# Editing a nanobody against ribosomal protein uS2c

Our target was small ribosomal subunit protein uS2c (rps2) from Bigelowiella natans.

Target sequence: MNFELKNFNTIRINKNQTILIKTTNLENSSKEDTYQFILKMLKAGVHFGHKIKKWNPKMSPFIYQKLQGIHIIDIIQSYTYLKKACKLVYSKSLTDNYNTFLFVGTKKQSPIPNSIFYHASRCNSFYINNKWLSGMLTNWENTTRSINTLKYLKVYQKTNMFSKLSMKTHSIIDKKKNRLEKYFGGIQNMTSLPSTVILVGQHNEITASKECRKLGINNITILDTDCNPEFVDLFIPANDDSSSSLNLILGELQVAINIGRQKFCENLKTWKNSSSILKQI

Starting nanobody, numbered sequentially along the chain: EVQLVESGGGLVQPGGSLRLSCAASGSIFSDYYMAWYRQAPGKGRELVAGIYSDDSTSYADSVKGRFTISRDNAKNTLYLQMNSLRPEDTAVYYCATEDYVWLTGYSDFDYWGQGTLVTVSS

Structure prediction before any mutation:
């Protein structure tokens, strides 16, 4: 990270906590907006890591301090990496409506599955929020067959032929469809492998991470203090346990994706209508 | 402010090769999406190739396998290697980028170079 420590200001978060915020390396035209966003990140608890003893030493460069038995993540680095991630997903959305995003997070009894569903749905993206089945990406042919079976059963259940089946057959088909919906519902409209995977909860999603690596699919991962940054192409050092932290981070990615898609559509209209002459001015 | 300057265009025979360069100046060009566009006489501007900040690439179907986009981040220079050129590749080629303004969510400007002419004729 290229930040100079001597240009930091301090912000008091609570009675016994102070976080150094670097204000001179922020964008000049939006210094106040940047400062307010970092305060929003602090209020959301983005900087609260896990207990000290659970940490991965390779996360050391991203830890600001130890406080009350937990690691505090360097919020300036969280901001910088989130900014990079947002720029990347924006640019991928900007140039091709077919760049696909897959949001992955399945940790039970956490805010992750609900946050993944909420944000992926709001940017026309795909998601896996129940369980990652081994081979979902590396065995894409088999995954496609499961998706097609799900689509077929959804249509078949609405036919008169289905209504005439025995109660036993009804139950068997309904159970199969519900199982497929549970695992594949979030990707049923995904016609090819995703271009980018957004992953939350590295430990729960190690199989997904390995499949992305094997296939050369870049992933963006939210890394808490107990995670390994060496397995990830682009990461955001941040709290992955808090609903407010996750919703802030995934929300910014959602917005960047939507804006890029909107700009792509505007560019298509401009060039088809010959208004490209006006763009040059 | 970002300034883009293309070079490397010229006259070439069918089947020949050219390498286009786009020198970027200004402080904001690292980590951005960069692309080559072209505009043939009497036609609209079309995307030829793009390279993302993670170095992944995209190509128009008409140029796949013949053209290669690359960049040198140390020199802030974008390249387009054009092989097996055809007469239909004749166009003015433009280097372009979009600047995503973090927190506001909009790019206020498209940045384009002046263009470099590529003519493929026998």
């Amino acid at each position: 990270m290229n930040f100079e420590l001597k240009n930091f200001n301090t912000i008091r978060i609570n009675k016994n906590q102070t976080i150094l915020i670097k204000t001179t390396n922020l964008e000049n035209s939006s210094k106040e907006d940047t400062y307010q966003f970092i305060l929003k990140m602090l209020k959301a608890g983005v900087h609260f890591g896990h207990k000290i003893k659970k940490w991965n030493p390779k996360m050391s460069p991203f830890i600001y301090q130890k406080l009350q038995g937990i690691h505090i993540i360097d919020i300036i680095q969280s901001y910088t990496y989130l900014k990079k991630a947002c720029k990347l997903v924006y640019s991928k959305s900007l140039t091709d409506n077919y760049n696909t995003f897959l949001f992955v997070g399945t940790k039970k009894q956490s805010p992750i599955p609900n946050s993944i569903f909420y944000h992926a749905s709001r940017c026309n993206s795909f998601y896996i929020n129940n369980k990652w089945l081994s081979g979902m990406l590396t065995n894409w042919e088999n995954t496609t067959r499961s998706i097609n079976t799900l689509k077929y059963l959804k249509v078949y259940q609405k036919t008169n032929m289905f209504s005439k089946l025995s109660m036993k057959t009804h139950s068997i088909i309904d159970k199969k469809k519900n199982r497929l919906e549970k695992y594949f519902g979030g990707i049923q409209n995904m016609t090819s492998l995703p271009s980018t995977v957004i992953l939350v909860g590295q430990h729960n999603e190690i199989t997904a991470s390995k499949e992305c690596r094997k296939l050369g699919i870049n992933n963006i991962t939210i890394l808490d203090t107990d995670c390994n940054p060496e397995f990830v192409d682009l990461f955001i050092p941040a709290n992955d346990d808090s609903s407010s932290s996750l919703n802030l981070i995934l929300g910014e990615l959602q917005v960047a994706i939507n804006i890029g898609r909107q700009k792509f559509c505007e560019n298509l209209k401009t060039w088809k209508n010959s208004s490209s002459i006006l763009k040059q001015i | 402010e970002v300034q883009l300057v293309e070079s490397g265009g010229g006259l070439v025979q069918p089947g020949g090769s050219l390498r286009l360069s786009c020198a970027a100046s200004g402080s904001i060009f690292s980590d951005y999406y960069m692309a080559w566009y072209r505009q043939a006489p009497g036609k609209g501007r079309e995307l030829v190739a793009g390279i993302y900040s993670d170095d992944s690439t995209s190509y128009a179907d008409s140029v796949k396998g013949r053209f290669t986009i690359s960049r040198d981040n140390a020199k802030n220079t974008l390249y387009l290697q054009m092989n097996s050129l055809r007469p239909e590749d004749t166009a003015v080629y433009y280097c372009a980028t979009e600047d995503y303004v973090w927190l506001t969510g909009y790019s206020d400007f498209d940045y384009w170079g002046q263009g470099t002419l590529v003519t493929v004729s026998s």

Every structure and every effect on binding described here was computed rather than measured.

## S58H+E98D+Y106H

Once the S58H+E98D+Y106H variant was modelled, the binder was predicted to bind more loosely than the starting design, our first baseline. These edits put histidines in CDR2 and CDR3 and shortened an acidic side chain in CDR3. Neither design could be placed reliably on the target, so we had no contacts to explain the decline. The baseline stood.

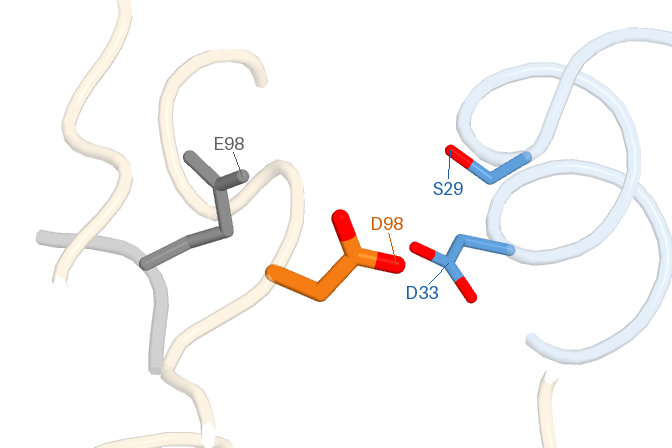
E98D near target S29 and D33, with the old binder laid onto the new pose, the old side chain in gray, the new one in orange and target residues in blue. Only one of the repeated predictions is pictured each time, with dashes for its possible hydrogen bonds; the description keeps to bonds found in a majority of the models.

## Y33S+D54H+E98Q

Following Y33S+D54H+E98Q, the complex was predicted to be less stable. Here the binder gave up an aromatic ring in CDR1 and negative charges in CDR2 and CDR3. Its position on the target remained uncertain, and we could not blame any single edit. None was kept.

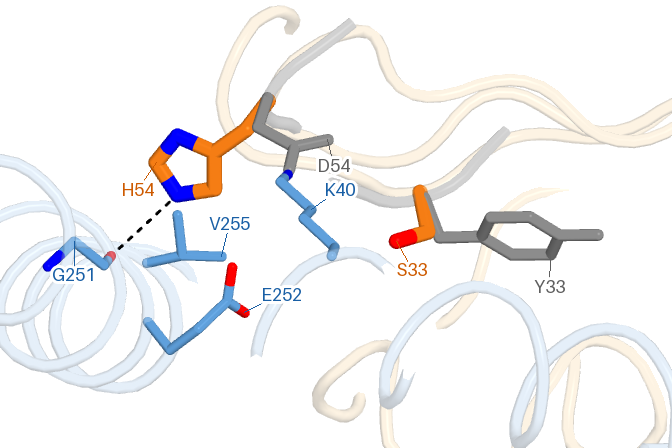
D54H and Y33S with target K40, G251, E252 and V255, the old binder overlaid on the new pose.

## E98D+D108Y

Against the target, the E98D+D108Y variant was predicted to perform on par with the baseline. It did, however, give us contacts to look at. In the binder's CDR3, D98 hydrogen-bonded to target Y90 and rested against Y90 and L94, while the new Y108 ring lay on target I259. That was plausible chemistry, but it brought no clear advantage, and the starting design remained the baseline.

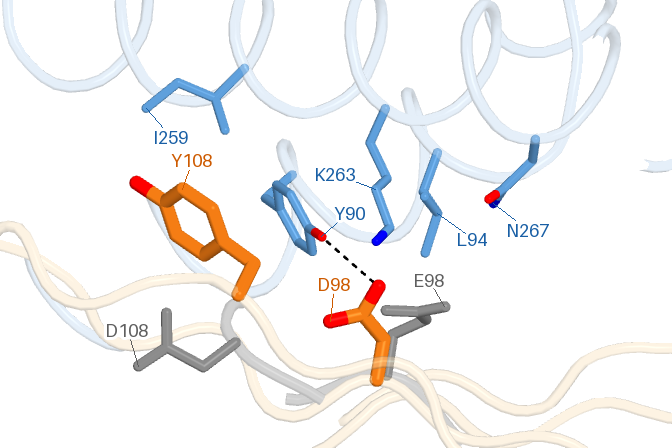
E98D and D108Y with target Y90, L94, I259, K263 and N267.

## Y106H

With Y106H alone in place, the binder was predicted to bind more tightly. Exchanging this CDR3 tyrosine for a smaller, more polar ring turned an uncertain placement into a defined one. Yet H106 made no consistent contact with the target, so any effect may have been indirect, perhaps through the shape of the loop. Recall that the same edit had fared worse alongside S58H+E98D: its benefit evidently depended on its company. Y106H became the baseline.

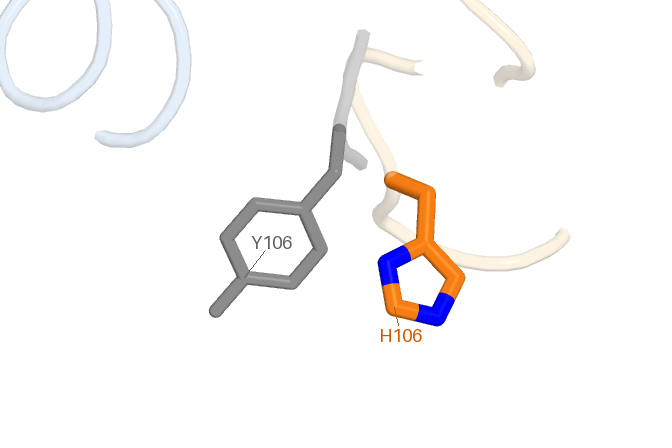
Y106H, with no target residue near enough to be drawn.

## S58H

Following S58H, the modelled complex was about as stable as before. The binder's serine in CDR2 had made no lasting contact, whereas histidine reached target T95. The pose shifted, bringing binder Y33 and Y52 against T95 too. But Y33 left target L94, binder R45 left target W271, and binder S56 lost its hydrogen bond to target K92. Gains and losses apparently cancelled, and the edit was dropped.

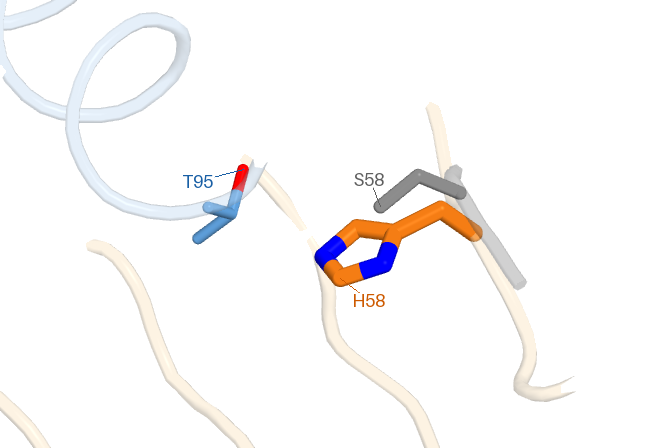
S58H beside target T95.

## T104N

The T104N variant performed much like the baseline in the prediction. This CDR3 position went from having no regular partner to just grazing target D33. As the binder moved, its I28 met target E27, but its D31 also approached that glutamate, putting negative charges close together. Binder R45 again lost target W271. This looked like another even trade, and it was not carried forward.

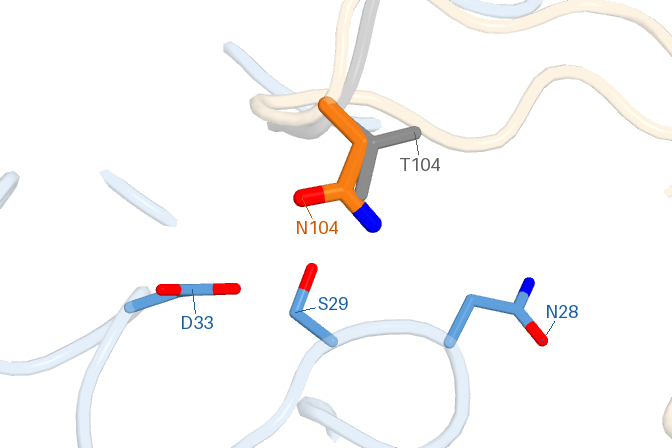
T104N with target N28, S29 and D33.

## S27F

Once S27F was introduced, the binder was expected to bind as before. A phenylalanine offers plenty of surface to bury, but this one, like the CDR1 serine it replaced, found no steady partner. In the shifted pose, binder I28 met target F3 and K22, and binder S30 met target E4, while binder E98 stopped packing against target Y90. The baseline did not change.

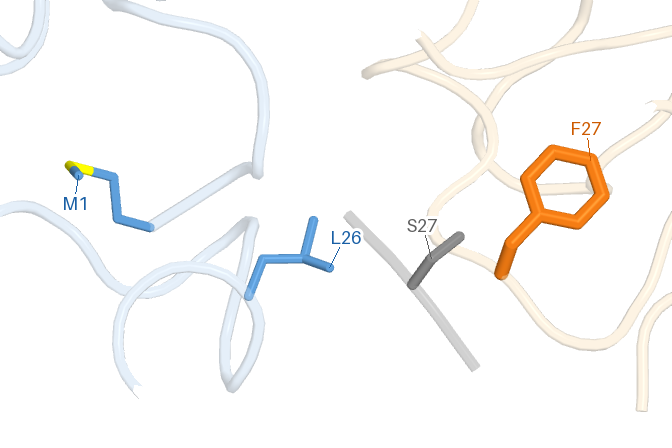
S27F with target M1 and L26.

## S53N

Following S53N, the predicted stability of the complex was essentially unchanged. In the binder's CDR2, serine had only brushed target L88, and the longer asparagine hydrogen-bonded to the backbone of target K84. Why was that not enough? Possibly because the accompanying shift cost other contacts, including the bond from binder S56 to target K92. The baseline still carried only Y106H.

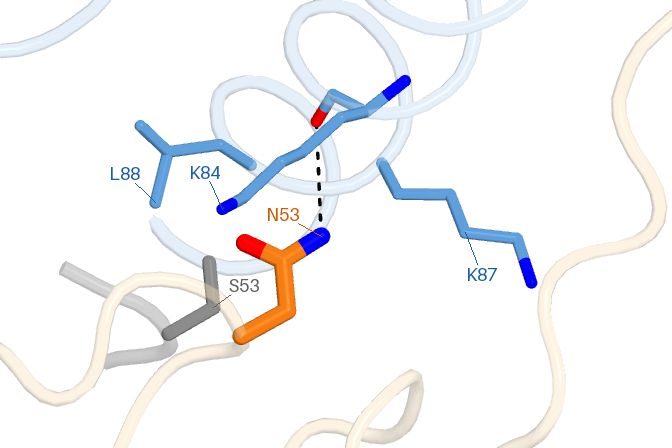
S53N with target K84, K87 and L88.

## S53N+V101E+D108Y

Against the target, the S53N+V101E+D108Y variant was predicted to outperform the baseline. Consider binder position 108. Aspartate had no stable contact there, but tyrosine lay against target Y90, I259 and K263 and hydrogen-bonded to E266. A ring tipped with a hydroxyl suits such a mix of nonpolar surface and charged groups. Binder H106 also settled against target V255.

Meanwhile, binder N53 leaned on target K84, V101E gave up the valine's contact with target N28, and binder S56 lost its hydrogen bonds to target K92 and N218. The tyrosine was the tempting explanation, but it had brought no gain earlier with E98D, and V101E was never tried alone. The credit belonged to the combination, which became the baseline.

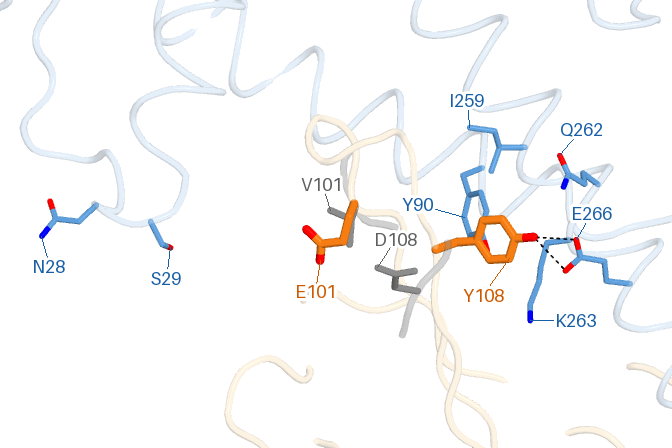
D108Y and V101E with target residues including N28, Y90, I259, K263 and E266.

## S30D

With S30D added, the binder was predicted to hold the target about as tightly as before. Neither side chain at this CDR1 position engaged the target consistently. Its neighbor D31 gained salt bridges to target K83 and K87, and binder Q39 met target L278. Surface salt bridges compete with water, which may be why they added so little. The edit was left behind.

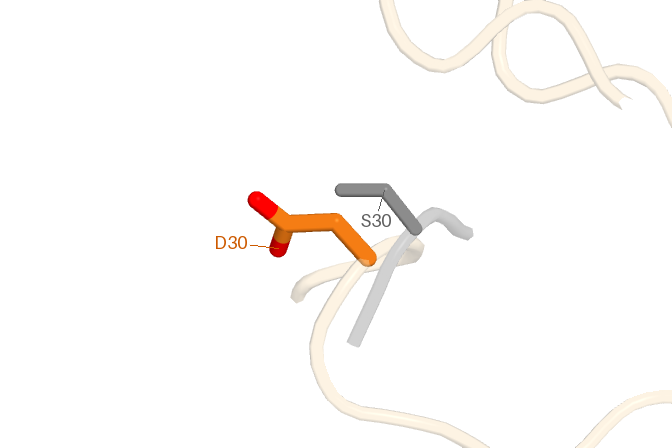
S30D, with no target residue within drawing range.

## Y100I

Following Y100I, the complex was predicted to be far less stable. This CDR3 tyrosine had nestled among target C86, Y90, A256 and I259, spanning helical segments distant in sequence. With isoleucine, the binder no longer had a dependable pose at all. Hydrophobicity alone was apparently insufficient: the shorter, branched side chain probably could not fill the space occupied by the flat ring. Y100 stayed.

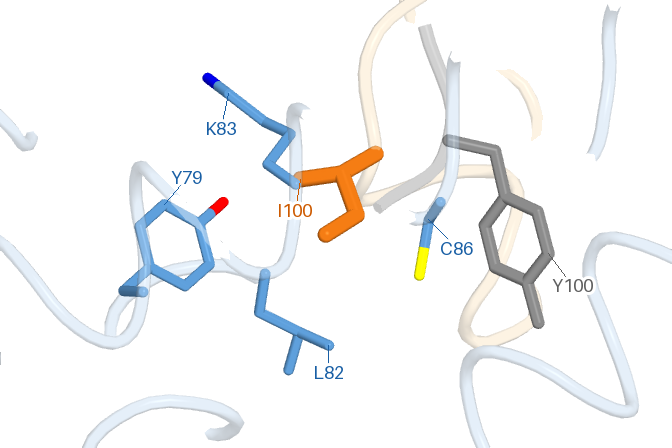
Y100I with target Y79, L82, K83 and C86, the old binder superimposed on the new pose.

## N53E+E98D

The N53E+E98D variant came out level with the baseline in predicted binding. Binder E53 traded the asparagine's contact with target K84 for packing against K87 and a hydrogen bond to S91. Binder D98 preserved the hydrogen bond to target Y90 and the contact with L94, and also packed against Y90. However, the pose shifted, breaking the salt bridge from binder D99 to target K87 and separating binder Y100 from target C86. Those losses may have offset the gains, and the baseline held.

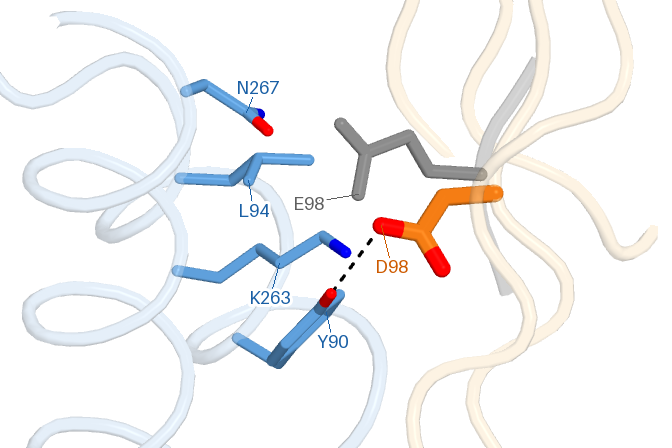
E98D with target Y90, L94, K263 and N267.

## G50A+N53E

Once G50A+N53E was introduced, the binder was predicted to bind more tightly. Both edits sat in CDR2. Binder E53 again hydrogen-bonded to target S91, this time lying against L88, while the new methyl group of A50 lightly touched target T95, where glycine had made no steady contact.

Around them, binder Y33 packed against target T95, binder Y52 left target L88 and hydrogen-bonded to T95, and binder D54 bonded to target N218. Alanine may have steadied the loop, being less flexible than glycine, but it was never tested alone. Both edits entered the baseline.

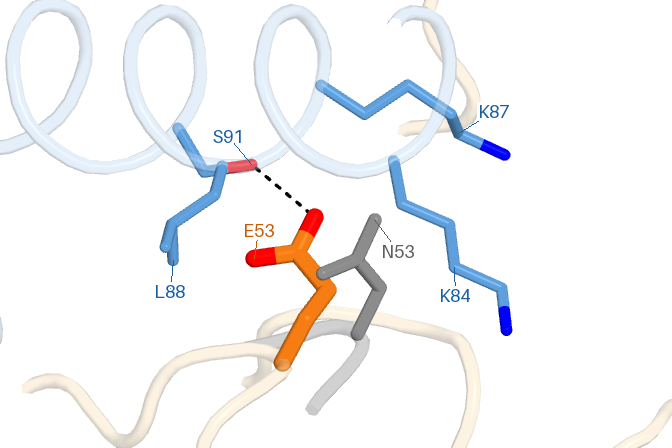
N53E with target K84, K87, L88 and S91.

## T97R+E98D+S107R

Following T97R+E98D+S107R, the complex was computed to be more stable. The contacts of these CDR3 residues did not tell us why. Binder D98 engaged target Y90 and L94 just as glutamate had. Neither arginine found a consistent partner, although S107 had skimmed target Y90 and K263, and the shifted pose separated binder E53 from target L88. Loop shape or overall charge might have contributed. All three edits were kept.

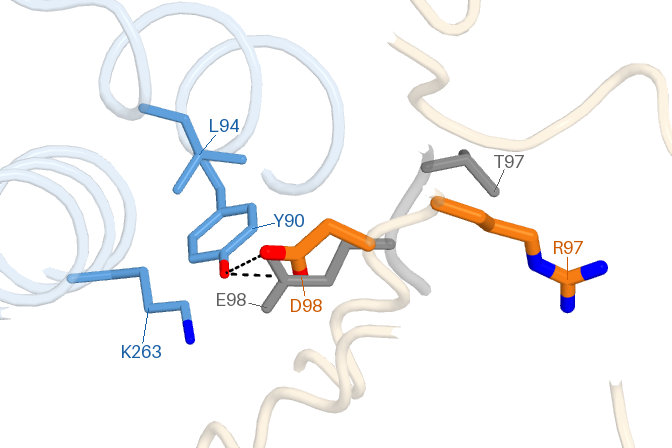
E98D and T97R with target Y90, L94 and K263.

## G50A+S53E+T97R+E98D+V101E+Y106H+S107R+D108Y

That last variant was the best overall, carrying these edits relative to the start. It had a confidently modelled interface and was predicted to bind far better than the starting nanobody.

Final sequence: EVQLVESGGGLVQPGGSLRLSCAASGSIFSDYYMAWYRQAPGKGRELVAAIYEDDSTSYADSVKGRFTISRDNAKNTLYLQMNSLRPEDTAVYYCARDDYEWLTGHRYFDYWGQGTLVTVSS

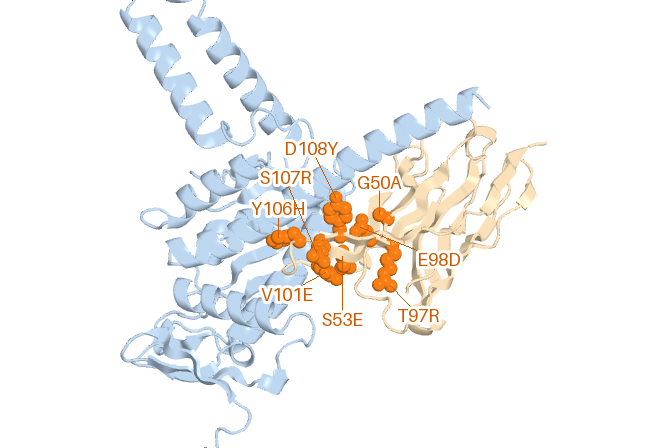
The whole final complex, with the target in pale blue, the binder in pale orange and side chains that differ from the start as orange spheres.

So what did this target want? The predictions favored large CDR3 side chains laid across its helices. The clearest case was binder Y100, against target K87, Y90, A256 and I259. Nearby, binder Y108 covered target Y90, I259 and K263, and binder H106 met target V255 and I259. Binder W102 and L103, never edited, occupied a patch around target F37 and Y79.

Around that core, the favored designs offered polar partners: an acidic side chain at binder position 98 for target Y90, and glutamate at 53, accompanied by alanine at 50, for target S91. Binder Y52 and S56 hydrogen-bonded to target T95 and K92, respectively, and binder D110 paired with target K263. The framework took part too, with Y37, R45 and W112 gathered against target W271.

Above all, the predictions argued against trading the ring at position 100 for a branched side chain like isoleucine. They also gave little reward to the single edits at 27, 30, 58 and 104, despite new contacts. They favored keeping the aromatic core and judging each surrounding edit together with its neighbors.